# Reading a minibinder interface, mutation by mutation

The target was a STAS/SEC14 domain-containing protein from Hymenobacteraceae.

Target sequence: MERKELKKFNGDLFFEVQRKAANSYIFTNWVGIQTLETILLGTNQVLDMLRKEPSTGILNSNRELIGPWDDGALYMGNKWVMELNTLGVIHFAHVLAPGIYGQRSFEKFFQLAQPYLQIEVFNSNEEAESWLLS

Starting binder: MALTKQELFDQQMKAAASFYLEHSDEDNEHWDEVSDAILDAADEAAAANKAGDDAKVYAKLEEIRQLLKDELGVETSEVVPQ

Backbone model:
């Protein structure tokens, strides 16, 4: 199954993406501190994958995310989800970050993104997957 | 002042991110292939850096610079080994 990891220059993983469940959804995992730049690179990877072969679901996991990602949340909510919708994405399962700052950044994204996708929020990847496969 | 390996890498990734942000609503198979090539070279540069292989780091940074310039029309700083 198509899978990619993105790493900082020091080798630290910041994003991974993989087609899951026979392409019924694309799994994304954001790791550590994010900047607008790391988010742009990761979100573009998802668009590239959808252009090659569409999927109707995304599992967007912040389980390993640290800190706020406000500038990224504004980009994702204003532009990225519109393109996801254009490319056929219907369901977006979001797994919350453990920290309050990451969760508050998600709230900013969510308010912008609601018109474009069916978005549900979960505390674990397993619950998110169950919803996407249901 | 000459840019470090880290600064060259970060500049190149920022330049790539900016290009794809500007064209995020554009379906272009060639640009998607170039994105993959840039990210693959970036992964190899990071792995070479972790291994202490500076010659390979600079070779991969030059590869990224050429991809940005030749394929996307994006100029970044010359790769000058330190």
């Amino acid at each position: 199954m198509e899978r990619k990891e993105l790493k900082k220059f020091n080798g630290d993983l910041f994003f991974e993406v993989q087609r899951k469940a026979a392409n019924s959804y694309i799994f994304t995992n954001w790791v550590g501190i994010q900047t607008l730049e790391t988010i742009l690179l990761g979100t573009n990877q998802v668009l590239d994958m959808l252009r090659k072969e569409p999927s109707t679901g995304i599992l967007n996991s912040n389980r390993e995310l640290i800190g706020p990602w406000d500038d990224g949340a504004l980009y994702m909510g204003n532009k990225w989800v519109m393109e996801l919708n254009t490319l056929g994405v219907i369901h977006f399962a979001h797994v919350l970050a453990p920290g309050i700052y990451g969760q508050r950044s998600f709230e900013k994204f969510f308010q912008l993104a609601q018109p474009y996708l069916q978005i549900e929020v979960f505390n674990s990847n397993e619950e998110a997957e169950s919803w996407l496969l249901s | 002042m000459a840019l470090t390996k880290q600064e060259l890498f970060d500049q190149q990734m920022k330049a790539a991110a900016s290009f794809y942000l500007e064209h995020s609503d554009e379906d272009n198979e060639h640009w998607d292939e170039v994105s993959d090539a840039i990210l693959d070279a970036a992964d190899e540069a990071a792995a070479a850096n972790k291994a202490g292989d500076d010659a390979k780091v600079y070779a991969k940074l030059e590869e990224i610079r050429q991809l940005l310039k030749d394929e996307l029309g994006v100029e970044t700083s010359e790769v000058v080994p330190q």

All structures and changes in binding described here were predicted by computer, not measured.

## Beside the target's F9 loop

The first design carried A46->N in binder helix 2, where alanine had rested against target F9. Predicted binding was essentially unchanged, and the starting binder remained the current lead. The asparagine hydrogen-bonded to the backbone of target K8 and F9, perhaps only repaying the cost of shedding its water.

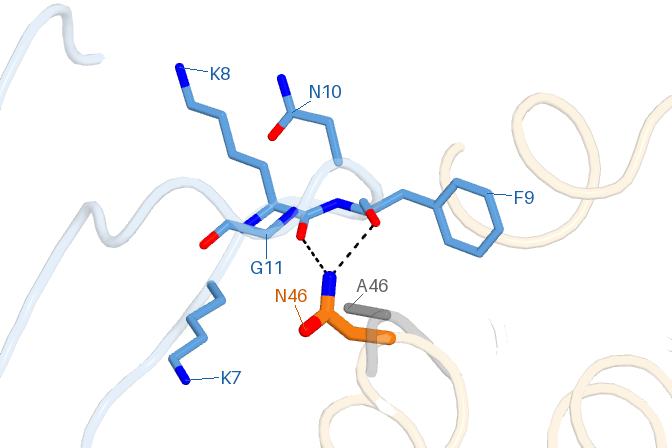
A46->N near target K7, K8, F9, N10 and G11, with the old side chain gray, the new one orange and target residues blue. In every panel, a dashed line is a polar contact in that particular model; the discussion ignores those that don't recur across predictions.

N49->Q lengthened another binder side chain that touched target F9. The calculation was indifferent, so the mutation was dropped. Glutamine kept that contact, suggesting that either neutral amide fitted.

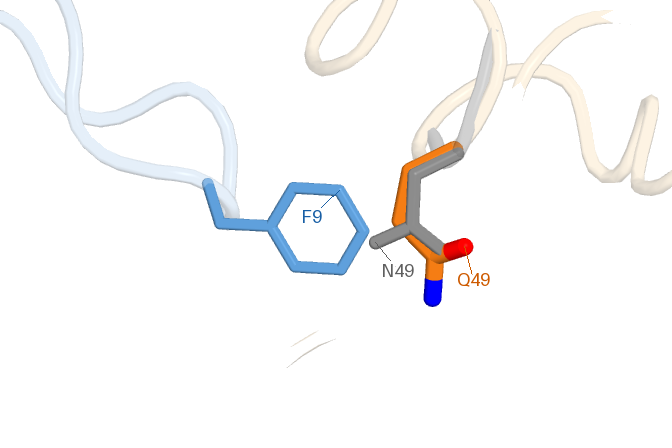
N49->Q beside target F9.

## The target's helical face and neighboring loop

Y20->M and E26->R came together. Binder Y20, in helix 1, had lain against target N44, while binder E26, in the following loop, had grazed target R51. The pair was predicted to improve binding and became the current lead. Methionine reached target L41 as well as N44, and binder N49 gained a hydrogen bond to the backbone of target F9. The arginine still only grazed R51. A flexible nonpolar chain may have suited the leucine surface, but neither mutation was tested alone.

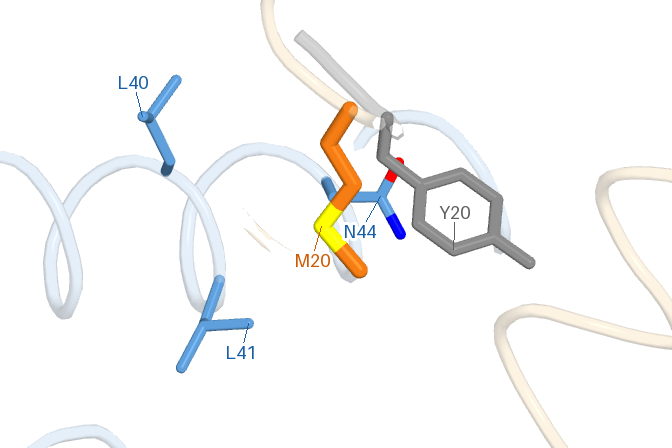
Y20->M with target L40, L41 and N44.

The next design combined F9->E and D36->K. Binder F9 had packed against the target's own F9, and binder D36 had formed salt bridges with target K4 and K52, close to target D48. The calculation strongly disfavored the pair, which was discarded. No reliable bound arrangement emerged. Putting a charge into an aromatic contact and pointing a lysine at two others were both plausible causes.

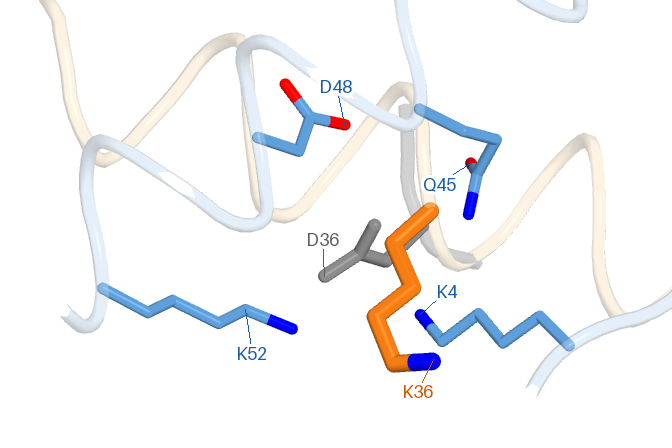
D36->K, overlaid on the earlier design's pose, with target K4, Q45, D48 and K52.

Q6->D replaced a helix 1 glutamine that leaned on target F9. It was expected to hurt binding greatly and was not kept. Aspartate still touched the ring, so the contacts did not explain the drop, although a charge beside that nonpolar surface may have been costly.

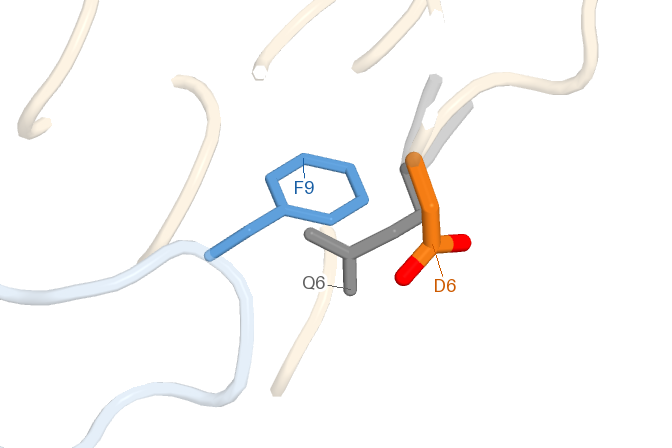
Q6->D beside target F9.

Farther along helix 1, A17->H enlarged a residue that sat against target E37 and L40. Binding was predicted to diminish sharply, and alanine stayed. The binder could not be placed with confidence, possibly because the ring needed more room than the closely apposed helices allowed.

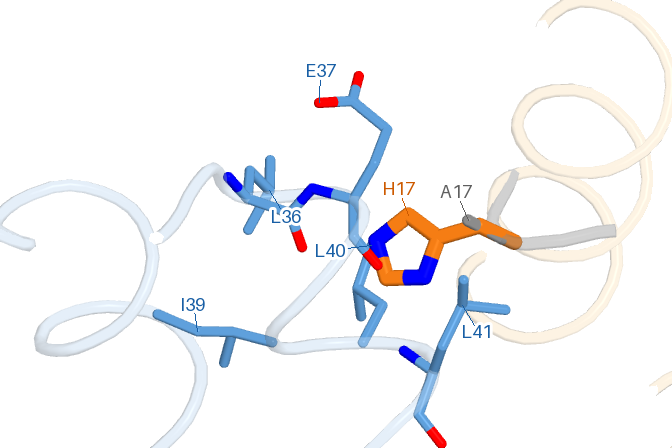
A17->H, overlaid on the earlier design's pose, among target L36, E37, I39, L40 and L41.

Q6->Y was paired with L21->M. The glutamine had touched target F9, and the leucine target L40 and Y75. This design was predicted to impair binding severely and was set aside. Both new residues kept those partners, binder M21 added a backbone hydrogen bond to target K79, and binder R26 approached the like-charged target R51. These contacts gave no clear explanation, though both designs that replaced binder Q6 had fared poorly.

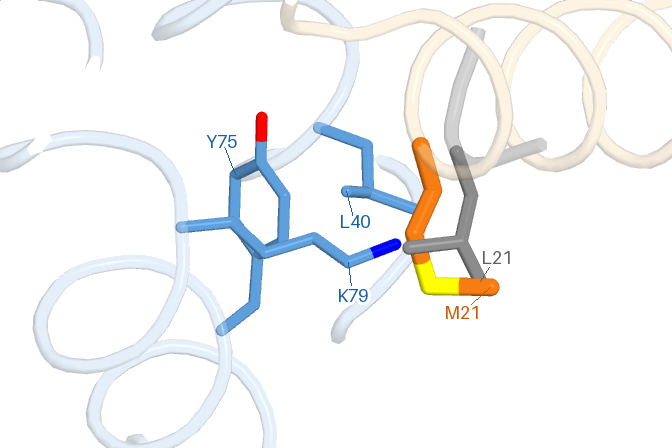
L21->M with target L40, Y75 and K79.

## The target's strand and adjacent helix

A47->D altered a helix 2 position that had made no consistent contact with the target. The calculation favored it, and it joined the current lead. The aspartate formed a salt bridge with K7 on the target's strand, and binder D40 regained one with target K4. An idle position had probably become useful by complementing a nearby charge.

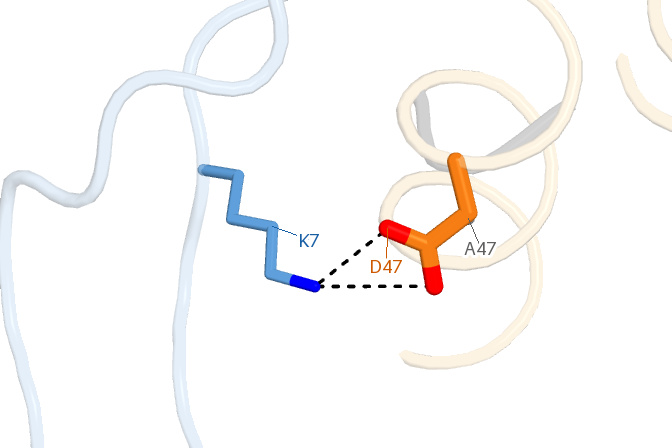
A47->D beside target K7.

A17->G removed the methyl group nestled against target E37, L40 and L41. This was expected to hurt binding, so alanine was retained. Glycine only brushed the two leucines, and it also tends to destabilize helices. Together with the histidine result, this suggested a site suited to a small side chain.

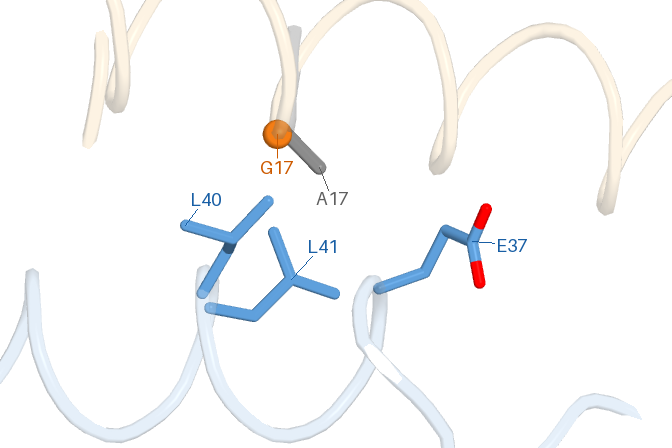
A17->G with target E37, L40 and L41.

M13->W and D32->F introduced two aromatic rings. Binder M13 had contacted target L41, while binder D32 had lain against target D48 and formed a salt bridge with target R51. The pair was heavily disfavored by the calculation and went no further. Tryptophan touched target K8, F14 and L41, and phenylalanine touched target L47, D48 and R51. However, the salt bridge vanished, as did hydrogen bonds from binder S24 and S35 to target R51 and D48, respectively. The added bulk may have disturbed the surrounding fit.

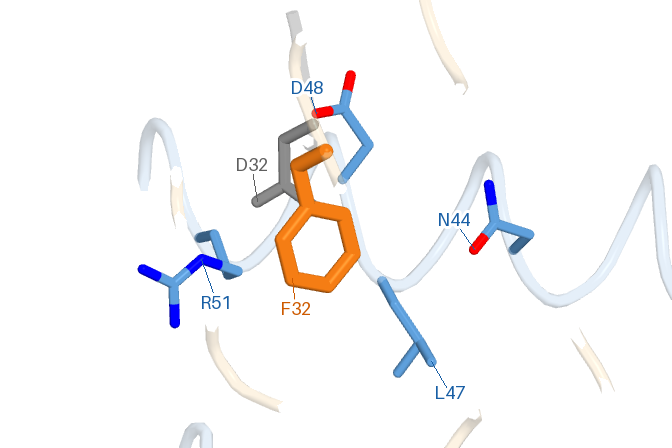
D32->F with target N44, L47, D48 and R51.

Another design joined M13->W, at the contact with target L41, to D36->W. That aspartate had bridged to target K4 and K52 and hydrogen-bonded to target Q45. A large loss of binding was predicted, leaving the current lead in place. There was no trustworthy pose to inspect, but crowding by either tryptophan, or loss of the salt bridges, could have been responsible.

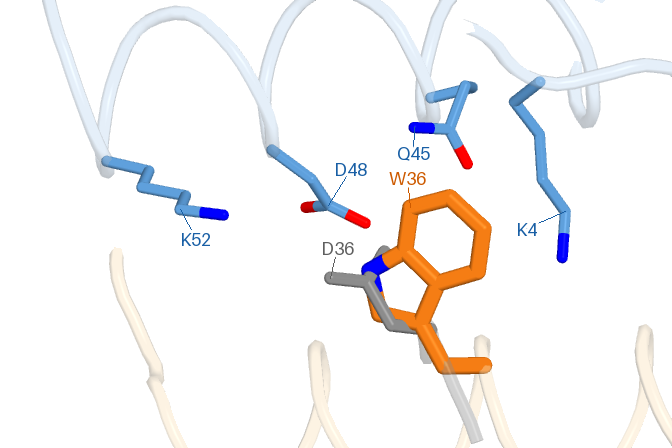
D36->W, overlaid on the earlier design's pose, with target K4, Q45, D48 and K52.

D43->N neutralized a helix 2 residue that had only skimmed target E5 and K7. It was predicted to boost binding and was carried forward. Asparagine hydrogen-bonded to the backbone of both residues, although binder S35 lost its hydrogen bonds and binder D40 its salt bridge. Unlike a carboxylate, an amide can both donate and accept hydrogen bonds, which likely suited the exposed strand backbone.

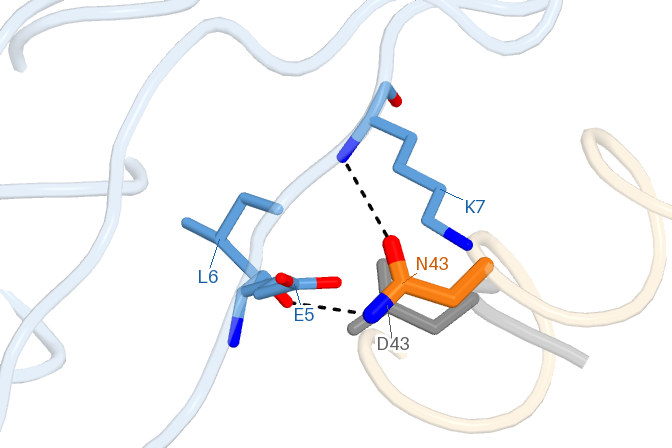
D43->N along target E5, L6 and K7.

A16->M and N43->E followed, replacing an alanine that scarcely reached target L41 and the asparagine bonded to the strand. Together they were predicted to impair binding, and neither was kept. Methionine packed against target L41, but binder A17 lost that contact. Glutamate gave up the backbone bonds and sat near the negative target E5. This fitted a preference for an amide over an acid at binder position 43, though the methionine may have contributed.

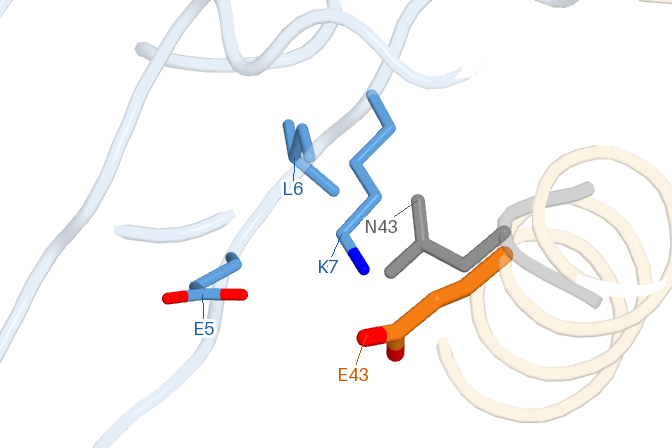
N43->E along target E5, L6 and K7.

## Around target R51 and F9

D32->Y replaced the binder aspartate that paired with target R51 beside target D48. It was expected neither to help nor to hurt, and the current lead stood. Tyrosine lay against both residues, perhaps offsetting the lost salt bridge through packing and reduced repulsion. Tolerance of a ring here cast suspicion on M13->W in its earlier pairing with D32->F, without proving it responsible.

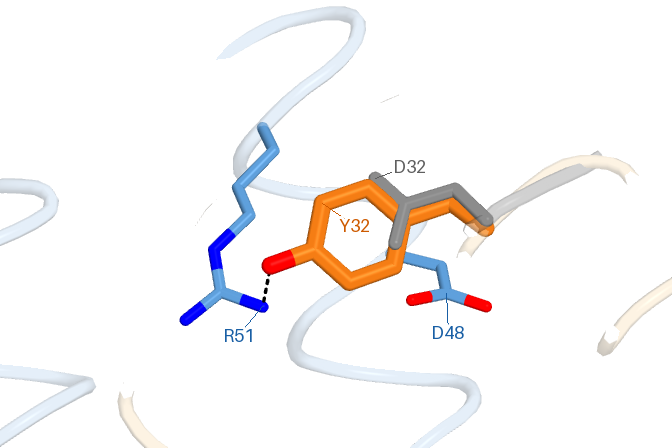
D32->Y with target D48 and R51.

N49->D changed a binder residue that both touched target F9 and hydrogen-bonded to its backbone. The calculation disfavored the mutation, so asparagine remained. Aspartate preserved the packing but lost the bond. Since glutamine had been tolerated earlier, the position appeared to prefer a neutral amide to a charge.

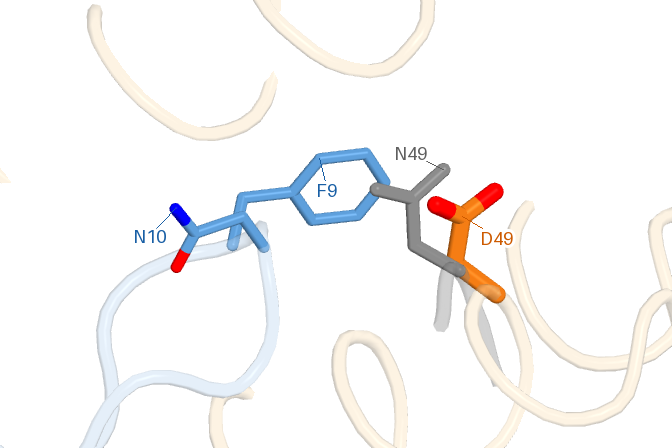
N49->D beside target F9 and N10.

F9->L was combined with R26->H. Binder F9 had rested on target F9. Binder R26, though close to the positive target R51, had by now acquired a backbone hydrogen bond to it, a hydrogen bond to target N44 and a salt bridge with target D48. The design was predicted to diminish binding and was not adopted. Leucine still touched target F9, whereas histidine kept only the backbone bond, and binder S24 lost its own bond to target R51. Either the missing polar contacts or the smaller nonpolar side chain could have explained the result.

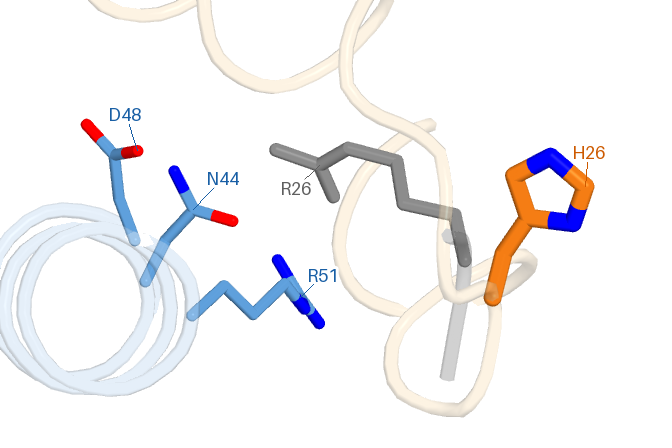
R26->H with target N44, D48 and R51.

## The interface as a whole

The best design carried Y20->M, E26->R, D43->N and A47->D. Its interface was modelled with confidence, and it was predicted to bind far better than the starting binder.

Final sequence: MALTKQELFDQQMKAAASFMLEHSDRDNEHWDEVSDAILDAANEAADANKAGDDAKVYAKLEEIRQLLKDELGVETSEVVPQ

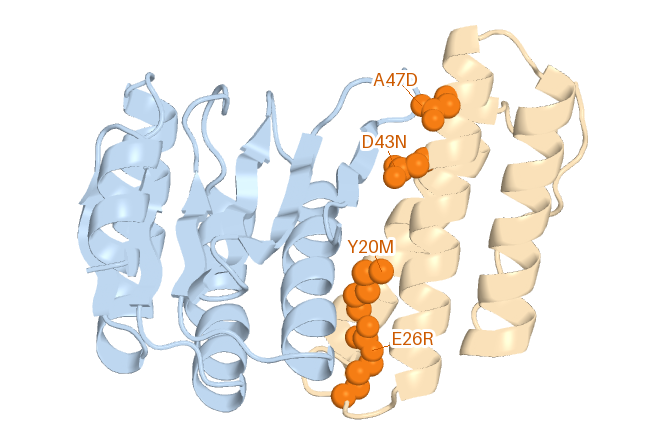
The final complex, with the target pale blue, the binder pale orange and side chains that differ from the start as orange spheres.

Against target L40 and L41, the predictions favored a snug nonpolar face: a small alanine at binder position 17, flanked by M13, M20 and L21. Around target F9, they favored keeping binder Q6 and F9, with a neutral amide at position 49. Along the target's strand, they preferred an amide at binder position 43 for the backbone and an acid at 47 for target K7. The best design also set binder D36 against target K4 and K52, and binder R26 against target D48. Evidence for binder positions 9, 13, 20, 21, 26 and 36 came only from paired mutations.

The calculation argued against histidine or glycine at binder position 17 and aspartate at 6 or 49. It also disfavored the paired designs that placed tryptophan at 13, put glutamate at 43 or removed the acid at 36.